Reading the interface between a minibinder and a YolD-like protein

The target is a YolD-like family protein from Bacillaceae, or possibly one domain of it: MTEWENLLRNWQLENKLLRVEYLTAKKGKSSFSGRLLQFYPDTRTLIFYMDDTKSVISLYLNQIENINAD

The starting design is an 88-residue helical minibinder: SEELQKKRQKELIEIIENNKEIAKKLVEAKKKAKSAEEKRQMLYQIIFDAFEDDPKMFDEVKRIMRQANVSNEIVEKLLDIAEKAANQ

Modelled complex:
């Protein structure tokens, strides 16, 4: 397991509040505050709960530009 | 632990078995989903939406989902259970 995968797993287990910045083709850069619910390493997919909108989002790891823990 | 993970997965099964509206929405999601990833996202969204007006259950469901470690295999099992529950 890579150092990145260990970091994600720890954030998931700790229910850490995160600031996530990601790219979309249509809107460019977007961000939210939320928590990592699950990471799927085989497809490199992350599922977040967005605390600010009470919604779930699924992102590919390559869409994410930055994740910071508060 | 693996024991906690299995307990949380059983609790998810019970939520679906005891809530016909969730079960019916999961059956529709199974029909609409175009990938395993979309199935997972729709499952998470449907379950969280169902408890948005019950703050106590919403917080508990958030904990359950995080600790259940819902794999693709578990998603398929939950969708199968939803089909049975919706058809009762």

The site lies mainly on the target's strands, which carry Leu37, Tyr40, Ile47, Tyr49 and the stretch from Lys54 to Ser58. Beside them, a helix ending with Gln12, Leu13 and Glu14 leads into a loop at Asn15. Every structure here, and the effect of every replacement, is computed rather than measured. Each mutant of the binder is made from, and compared with, the best design so far, called the baseline.

Problem. K62M replaces a lysine in helix 4 of the starting design, which has no reliable placement on the target. Label the mutant a predicted gain, loss or neutral change in binding.

Solution. A large predicted gain, and K62M enters the baseline. Met62 rests against target Leu37 and Tyr49, a greasy patch that probably suits methionine better than a charged amine.

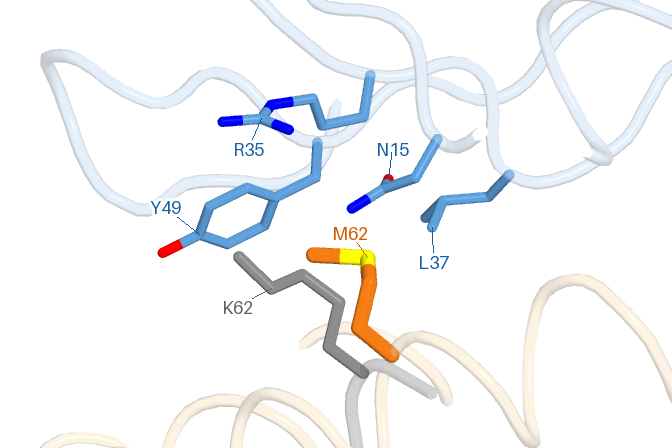
K62M near target Asn15, Arg35, Leu37 and Tyr49, with the old side chain gray, the new one orange and target residues blue. The close-ups each come from a single predicted structure, whose polar contacts are dashed; the text goes by what most predictions agree on, which may be fewer bonds.

Problem. M62I puts isoleucine in place of the methionine touching target Leu37 and Tyr49. Which better describes the prediction: a stronger binder than the baseline, or a weaker one?

Solution. A far weaker one is predicted, with no dependable pose. Hydrophobicity alone seems insufficient; the patch may need methionine's unbranched reach.

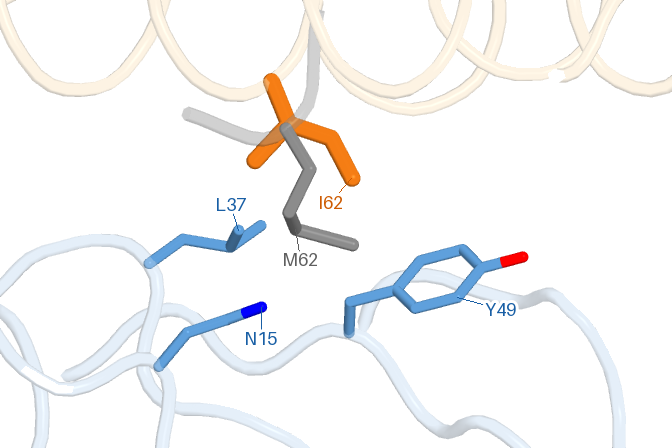
M62I with target Asn15, Leu37 and Tyr49.

Problem. In helix 4, binder Arg66 hydrogen-bonds to target Gln12, Leu13 and Asn15 and leans on Leu37. Is R66V predicted to bind more strongly than the baseline?

Solution. No, it is predicted to be much weaker. Val66 touches target Gln12 and Leu37 but makes none of those hydrogen bonds, which likely explains the drop.

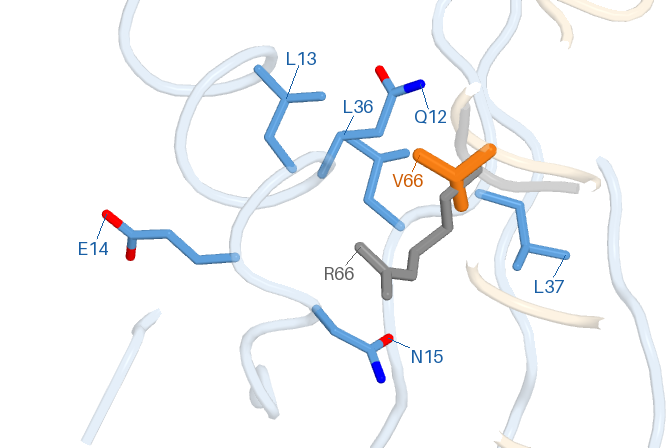
R66V with target Gln12, Leu13, Asn15 and Leu37.

Problem. M62Q sets an amide where methionine meets target Leu37 and Tyr49. Tell me whether it affects modelled binding.

Solution. It seems to: modelled binding weakens. Gln62 keeps target Leu37 and hydrogen-bonds to Asn15, but loses Tyr49. Its shape resembles methionine's, yet its polar tip is probably a poorer partner for the ring.

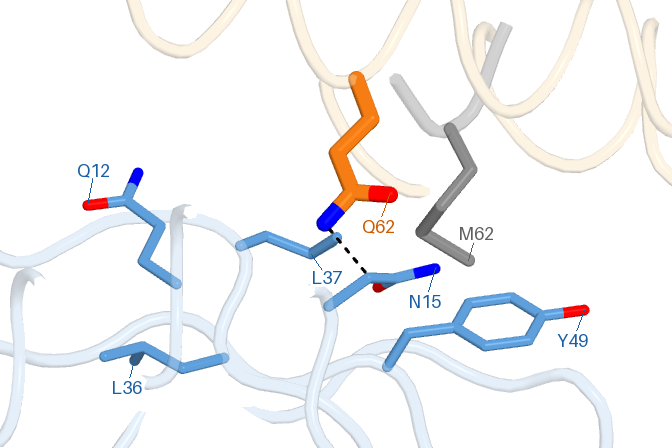
M62Q with target Asn15, Leu37 and Tyr49.

Problem. Binder Glu37, in helix 3, grazes target Thr43, Thr45 and Tyr60. In the binder's loops, Glu52 forms a salt bridge with target Lys54, and the Val70 backbone bonds to target Tyr40. Is E37F/E52Y/V70L expected to enhance or reduce affinity?

Solution. It is expected to reduce it. Phe37 covers target Thr45 and Ser58 through Tyr60, Tyr52 trades the salt bridge for a hydrogen bond, and Leu70 keeps the backbone bond. Binder Gln41 and Gln45 lose bonds to the backbone of target Val56 and Lys54, respectively. The lost polar contacts may outweigh the added packing, though no single replacement can be blamed.

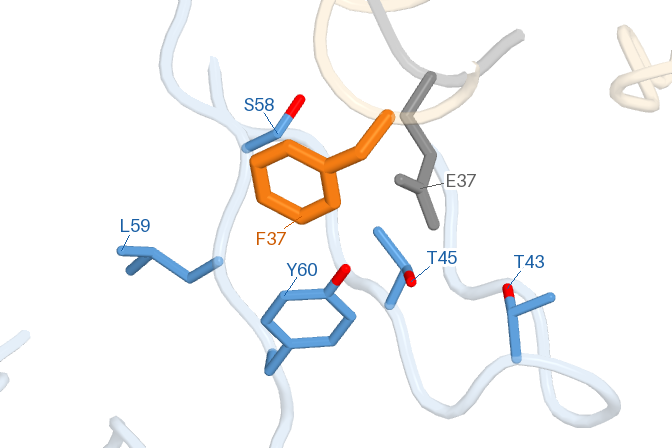
E37F with target Thr45, Ser58, Leu59 and Tyr60.

Problem. In helix 3, binder Gln41 and Gln45 both hydrogen-bond to the target backbone at Val56, and Gln45 also at Lys54. In helix 4, Phe58 touches target Tyr49. Label Q41W/Q45D/F58Y a predicted gain, loss or neutral change.

Solution. A predicted loss. Trp41 keeps its bond and Tyr58 still meets target Tyr49, but Asp45 makes no lasting contact. Aspartate is shorter than glutamine and lacks its hydrogen-bond donor, making it a plausible but unproven cause.

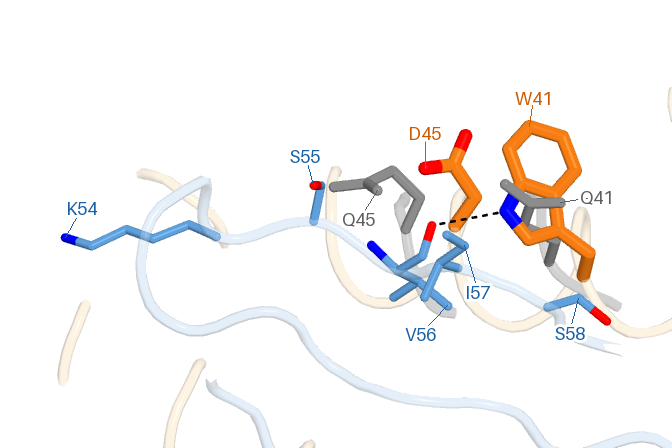
Q41W/Q45D with target Lys54 through Ser58.

Problem. R66S shortens the arginine bonded to target Gln12, Leu13 and Asn15. Is the modelled binder stronger than the baseline, or weaker?

Solution. Neither; predicted binding is about equal, and Arg66 stays. Ser66 still bonds to target Gln12 and Asn15, while binder Arg63 and Gln67 add bonds to target Asn15 and Leu13, respectively. Unlike valine, serine apparently lets the polar network survive.

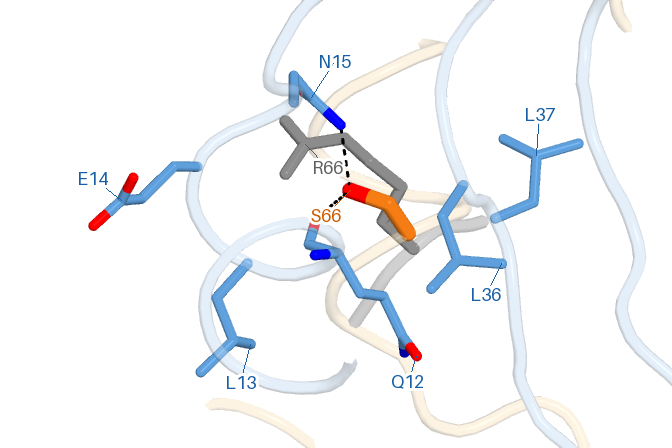
R66S with target Gln12, Leu13, Asn15 and Leu37.

Problem. Binder Tyr44, in helix 3, lies against target Leu37, Ile47 and Val56 and hydrogen-bonds to Tyr40. Is Y44V predicted to be a stronger binder than the baseline?

Solution. Yes, it is predicted to be stronger, and Y44V is carried forward. Val44 touches only target Val56, but binder Glu37, Gln41 and Met62 gain packing on target Thr45, Ser58 and Arg35, respectively. Tyrosine, flanked by the binder's bulky Arg40 and Phe48, may have kept the helix from settling.

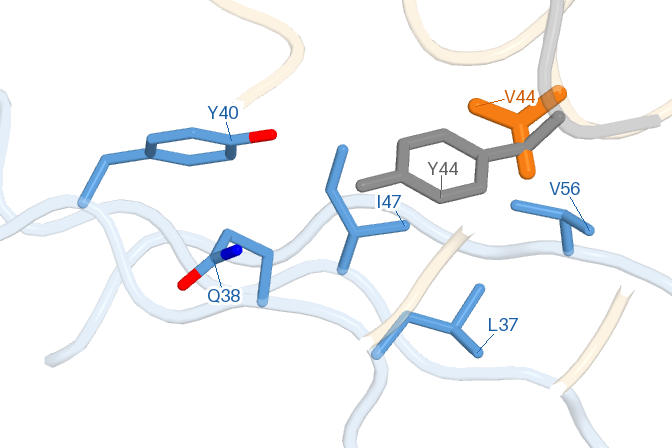
Y44V with target Leu37, Tyr40, Ile47 and Val56.

Problem. F48P/R66I/I74F alters binder Phe48, which reaches from helix 3 to target Leu37, Tyr49 and Val56, along with the hydrogen-bonding Arg66 and Ile74, a helix 5 residue with no regular target contact. Tell me whether computed binding changes.

Solution. It does: computed binding weakens sharply, and the pose becomes uncertain. Proline can break a helix and isoleucine's side chain cannot hydrogen-bond, but the individual effects are unresolved.

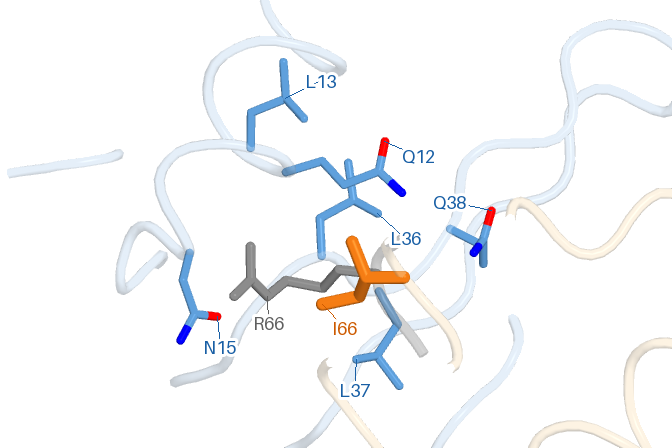
R66I with target Gln12, Leu13, Asn15 and Leu37.

Problem. Binder Arg40, in helix 3, lies along target Tyr40 and Ile47. Is R40A expected to be affinity-enhancing or affinity-reducing?

Solution. Expected to be strongly reducing. Ala40 reaches target Tyr40 but not Ile47. With only a small valine at binder position 44, Ile47 is probably left uncovered.

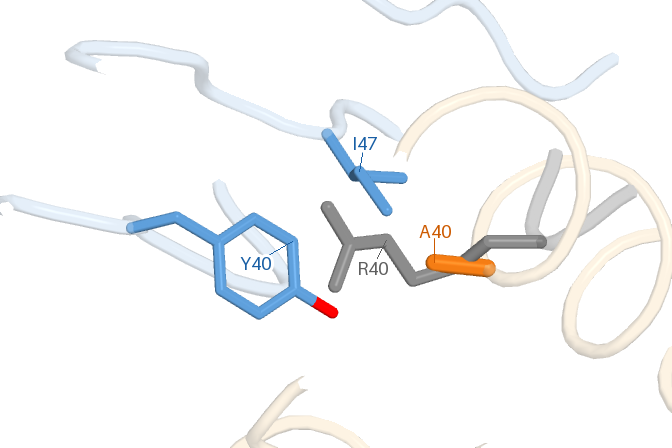
R40A with target Tyr40 and Ile47.

Problem. F48L removes the ring touching target Leu37, Tyr49 and Val56. Label its predicted effect on binding as gain, loss or neutral.

Solution. A large predicted loss. Leu48 only brushes those residues, suggesting that leucine is too small to fill this space in the present baseline.

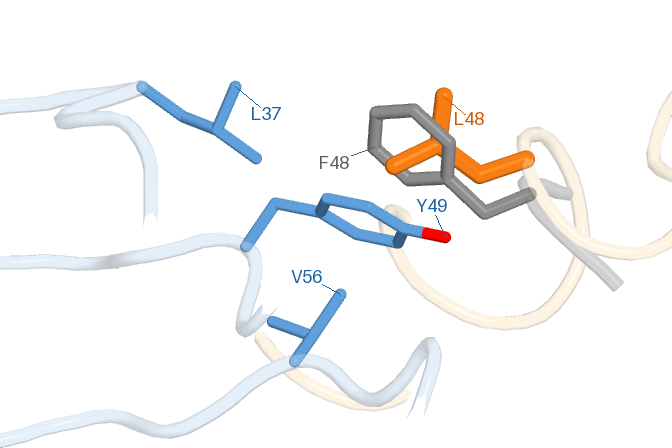
F48L with target Leu37, Tyr49 and Val56.

Problem. Binder Gln41 contacts target Val56 and Ser58 and bonds to the Val56 backbone. Which better describes the prediction for Q41F: stronger binding, or weaker?

Solution. Weaker binding is predicted. Phe41 spreads over target Val56, Ile57 and Ser58, but the hydrogen bond is gone. A polar partner for that backbone may matter more than extra surface.

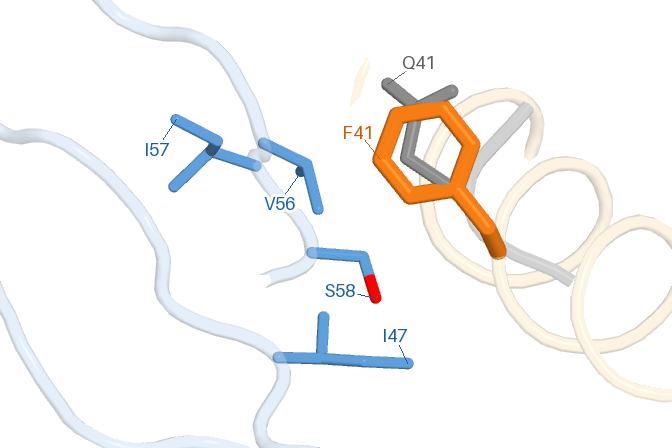
Q41F with target Ile47, Val56, Ile57 and Ser58.

Problem. Binder Glu37 now touches target Thr45 and bonds to Ser58, while binder Glu52 pairs with target Lys54 and binder Phe58 meets target Tyr49. Is E37L/E52Y/F58V modelled as a stronger binder than the baseline?

Solution. No, it is modelled as far weaker. Leu37 contacts target Thr45, Ser58 and Tyr60 without the hydrogen bond, Tyr52 hardly reaches target Lys54, and Val58 retains target Tyr49. Both mutants that remove these two glutamates fare worse, hinting that their polar contacts help, but neither isolates a cause.

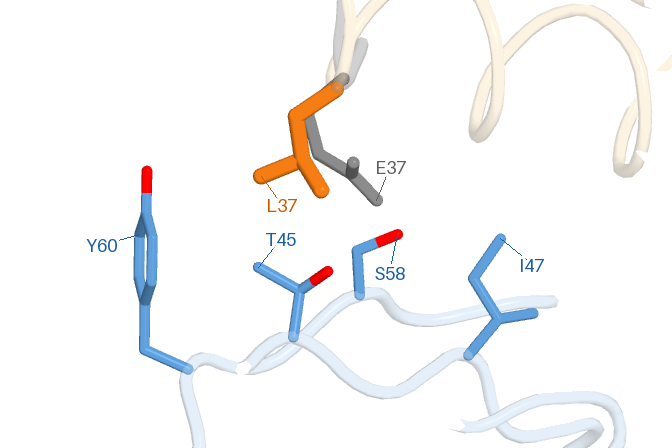
E37L with target Thr45, Ile47, Ser58 and Tyr60.

Problem. Binder Ala68, in helix 4, has no persistent contact with the target. Tell me whether A68Q affects predicted binding.

Solution. It seems to: predicted binding weakens greatly. The Gln68 backbone bonds to target Gln38, while binder Arg40 and Arg66 lose packing on target Ile47 and Leu37. Other binder residues take up that packing, so the contacts do not explain so large a fall.

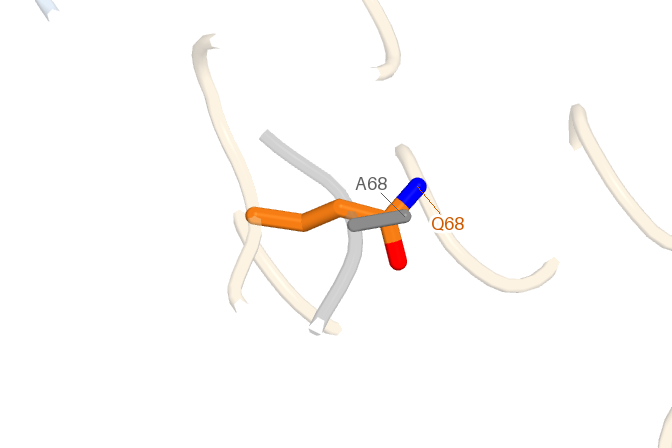
A68Q, with no target residue near enough to be drawn.

Problem. F48R/E52D/R66K changes the ring on target Leu37, Tyr49 and Val56, the salt-bridge partner of target Lys54, and the arginine beside target Gln12. Is it expected to enhance or reduce affinity?

Solution. It is expected to reduce it severely, and no trustworthy pose remains. A charge against a hydrophobic patch is a likely culprit, although the two conservative replacements may contribute.

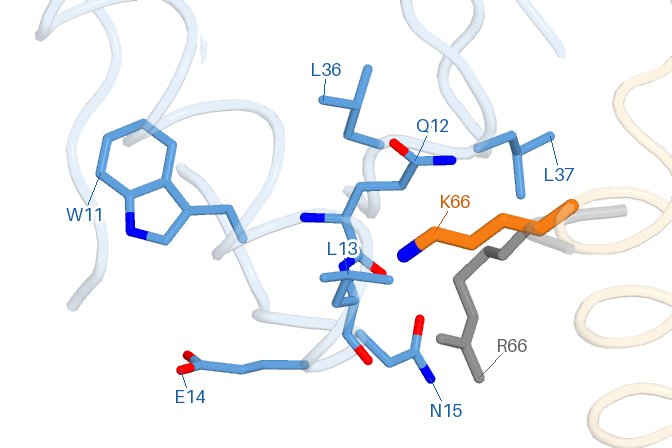
R66K, with the mutant laid onto the earlier design's pose, beside target Gln12, Leu13, Asn15 and Leu37.

Problem. Along binder helix 3, Arg40 touches target Tyr40 and Ile47, Val44 touches target Val56, and Phe48 touches target Leu37, Tyr49 and Val56. Label R40A/V44M/F48L a predicted gain, loss or neutral change.

Solution. A predicted gain, and all three enter the baseline. Ala40 and Leu48 make the same sparse contacts as when each was harmful alone, but Met44 now covers target Leu37 and Ile47. Binder Asn69 also gains a bond to target Gln38. Methionine plausibly fills the space its smaller neighbours vacate, though V44M alone is untested.

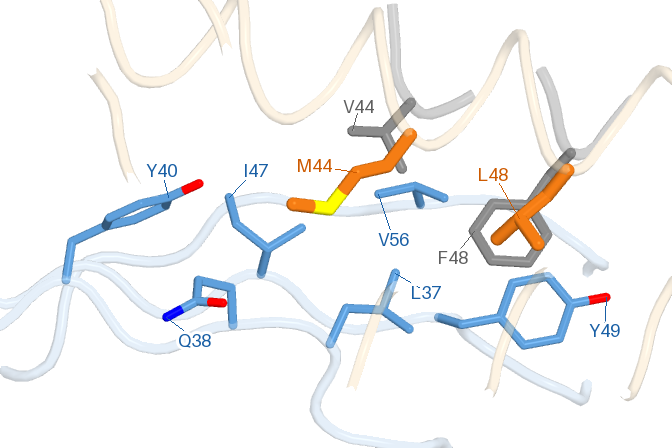
V44M/F48L with target Leu37, Ile47, Tyr49 and Val56.

Problem. M44F puts a ring where methionine meets target Leu37 and Ile47. Which is predicted: a stronger binder than the baseline, or a weaker one?

Solution. Neither; it is predicted to bind about equally, so Met44 stays. Phe44 keeps both contacts and adds target Gln38 and Val56. A ring may be tolerable here now that binder positions 40 and 48 are smaller.

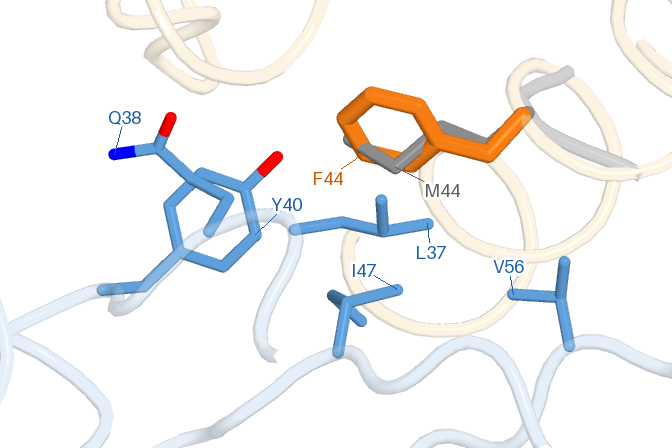
M44F with target Leu37, Gln38, Ile47 and Val56.

Problem. On the binder, Ala40 touches target Tyr40, Gln45 bonds to the target's Val56 backbone, and Arg66 bonds to target Gln12, Leu13 and Asn15. Is A40V/Q45I/R66L computed to bind more strongly than the baseline?

Solution. No, computed binding is far weaker, and the binder cannot be placed with confidence. Stripping hydrogen-bonding side chains from two parts of the interface probably matters, but each replacement's share is unknown.

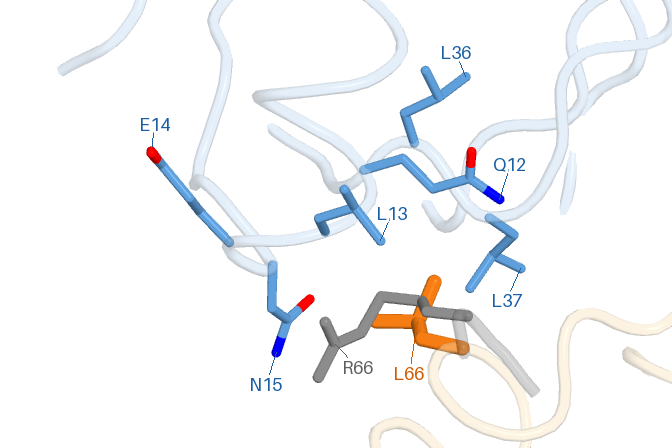
R66L with target Gln12, Leu13, Asn15 and Leu37.

Problem. R66H offers a polar ring to arginine's partners, target Gln12, Leu13, Asn15 and Leu37. Tell me whether it affects modelled binding.

Solution. It seems to: modelled binding weakens a great deal. His66 keeps the packing and a bond to the target's Gln12 backbone, but loses its own backbone's bond to Gln12 and the bonds to Leu13 and Asn15. Given that serine is tolerated, hydrogen-bond geometry appears to count for more than polarity alone.

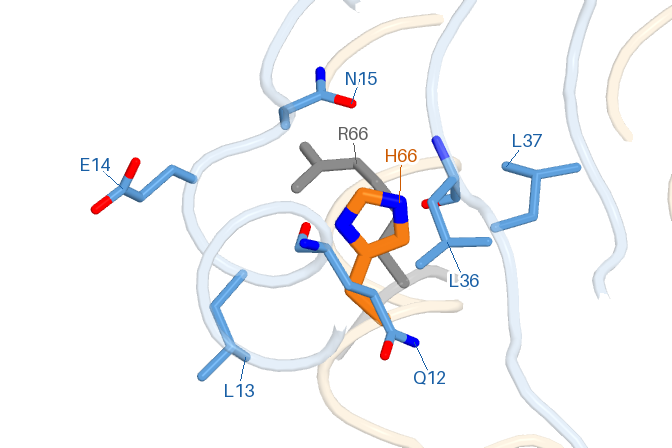
R66H with target Gln12, Leu13, Asn15 and Leu37.

The best design overall is R40A/Y44M/F48L/K62M relative to the start, with a confidently modelled interface and far better predicted binding: SEELQKKRQKELIEIIENNKEIAKKLVEAKKKAKSAEEKAQMLMQIILDAFEDDPKMFDEVMRIMRQANVSNEIVEKLLDIAEKAANQ

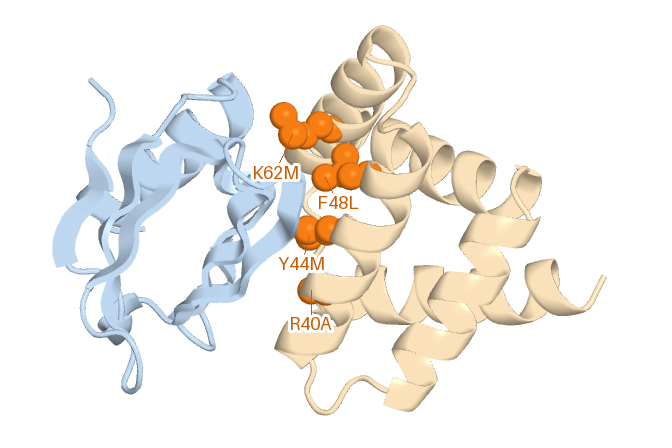
The final complex, with the target pale blue, the binder pale orange and the side chains that differ from the start as orange spheres.

The predictions favor a binder that covers target Leu37, Ile47 and Tyr49 with well-fitted hydrophobic side chains. At binder position 62 that means methionine over lysine, isoleucine or glutamine, with binder Phe58 sharing target Tyr49. Binder positions 40, 44 and 48 are best chosen together: methionine or phenylalanine suits the middle when alanine and leucine flank it, whereas shrinking either flank around valine is costly.

Around this core, the predictions favor hydrogen bonds: glutamines at binder positions 41 and 45 for the backbone of target Val56, and arginine or serine at 66 for target Gln12 and Asn15. The binder's loop residues Asn69 and Val70 add bonds to target Gln38 and Tyr40, and weaker evidence supports keeping its glutamates at 37 and 52. The predictions disfavor valine or histidine at 66, phenylalanine at 41, glutamine at 68, and combinations that put proline or a charge at 48.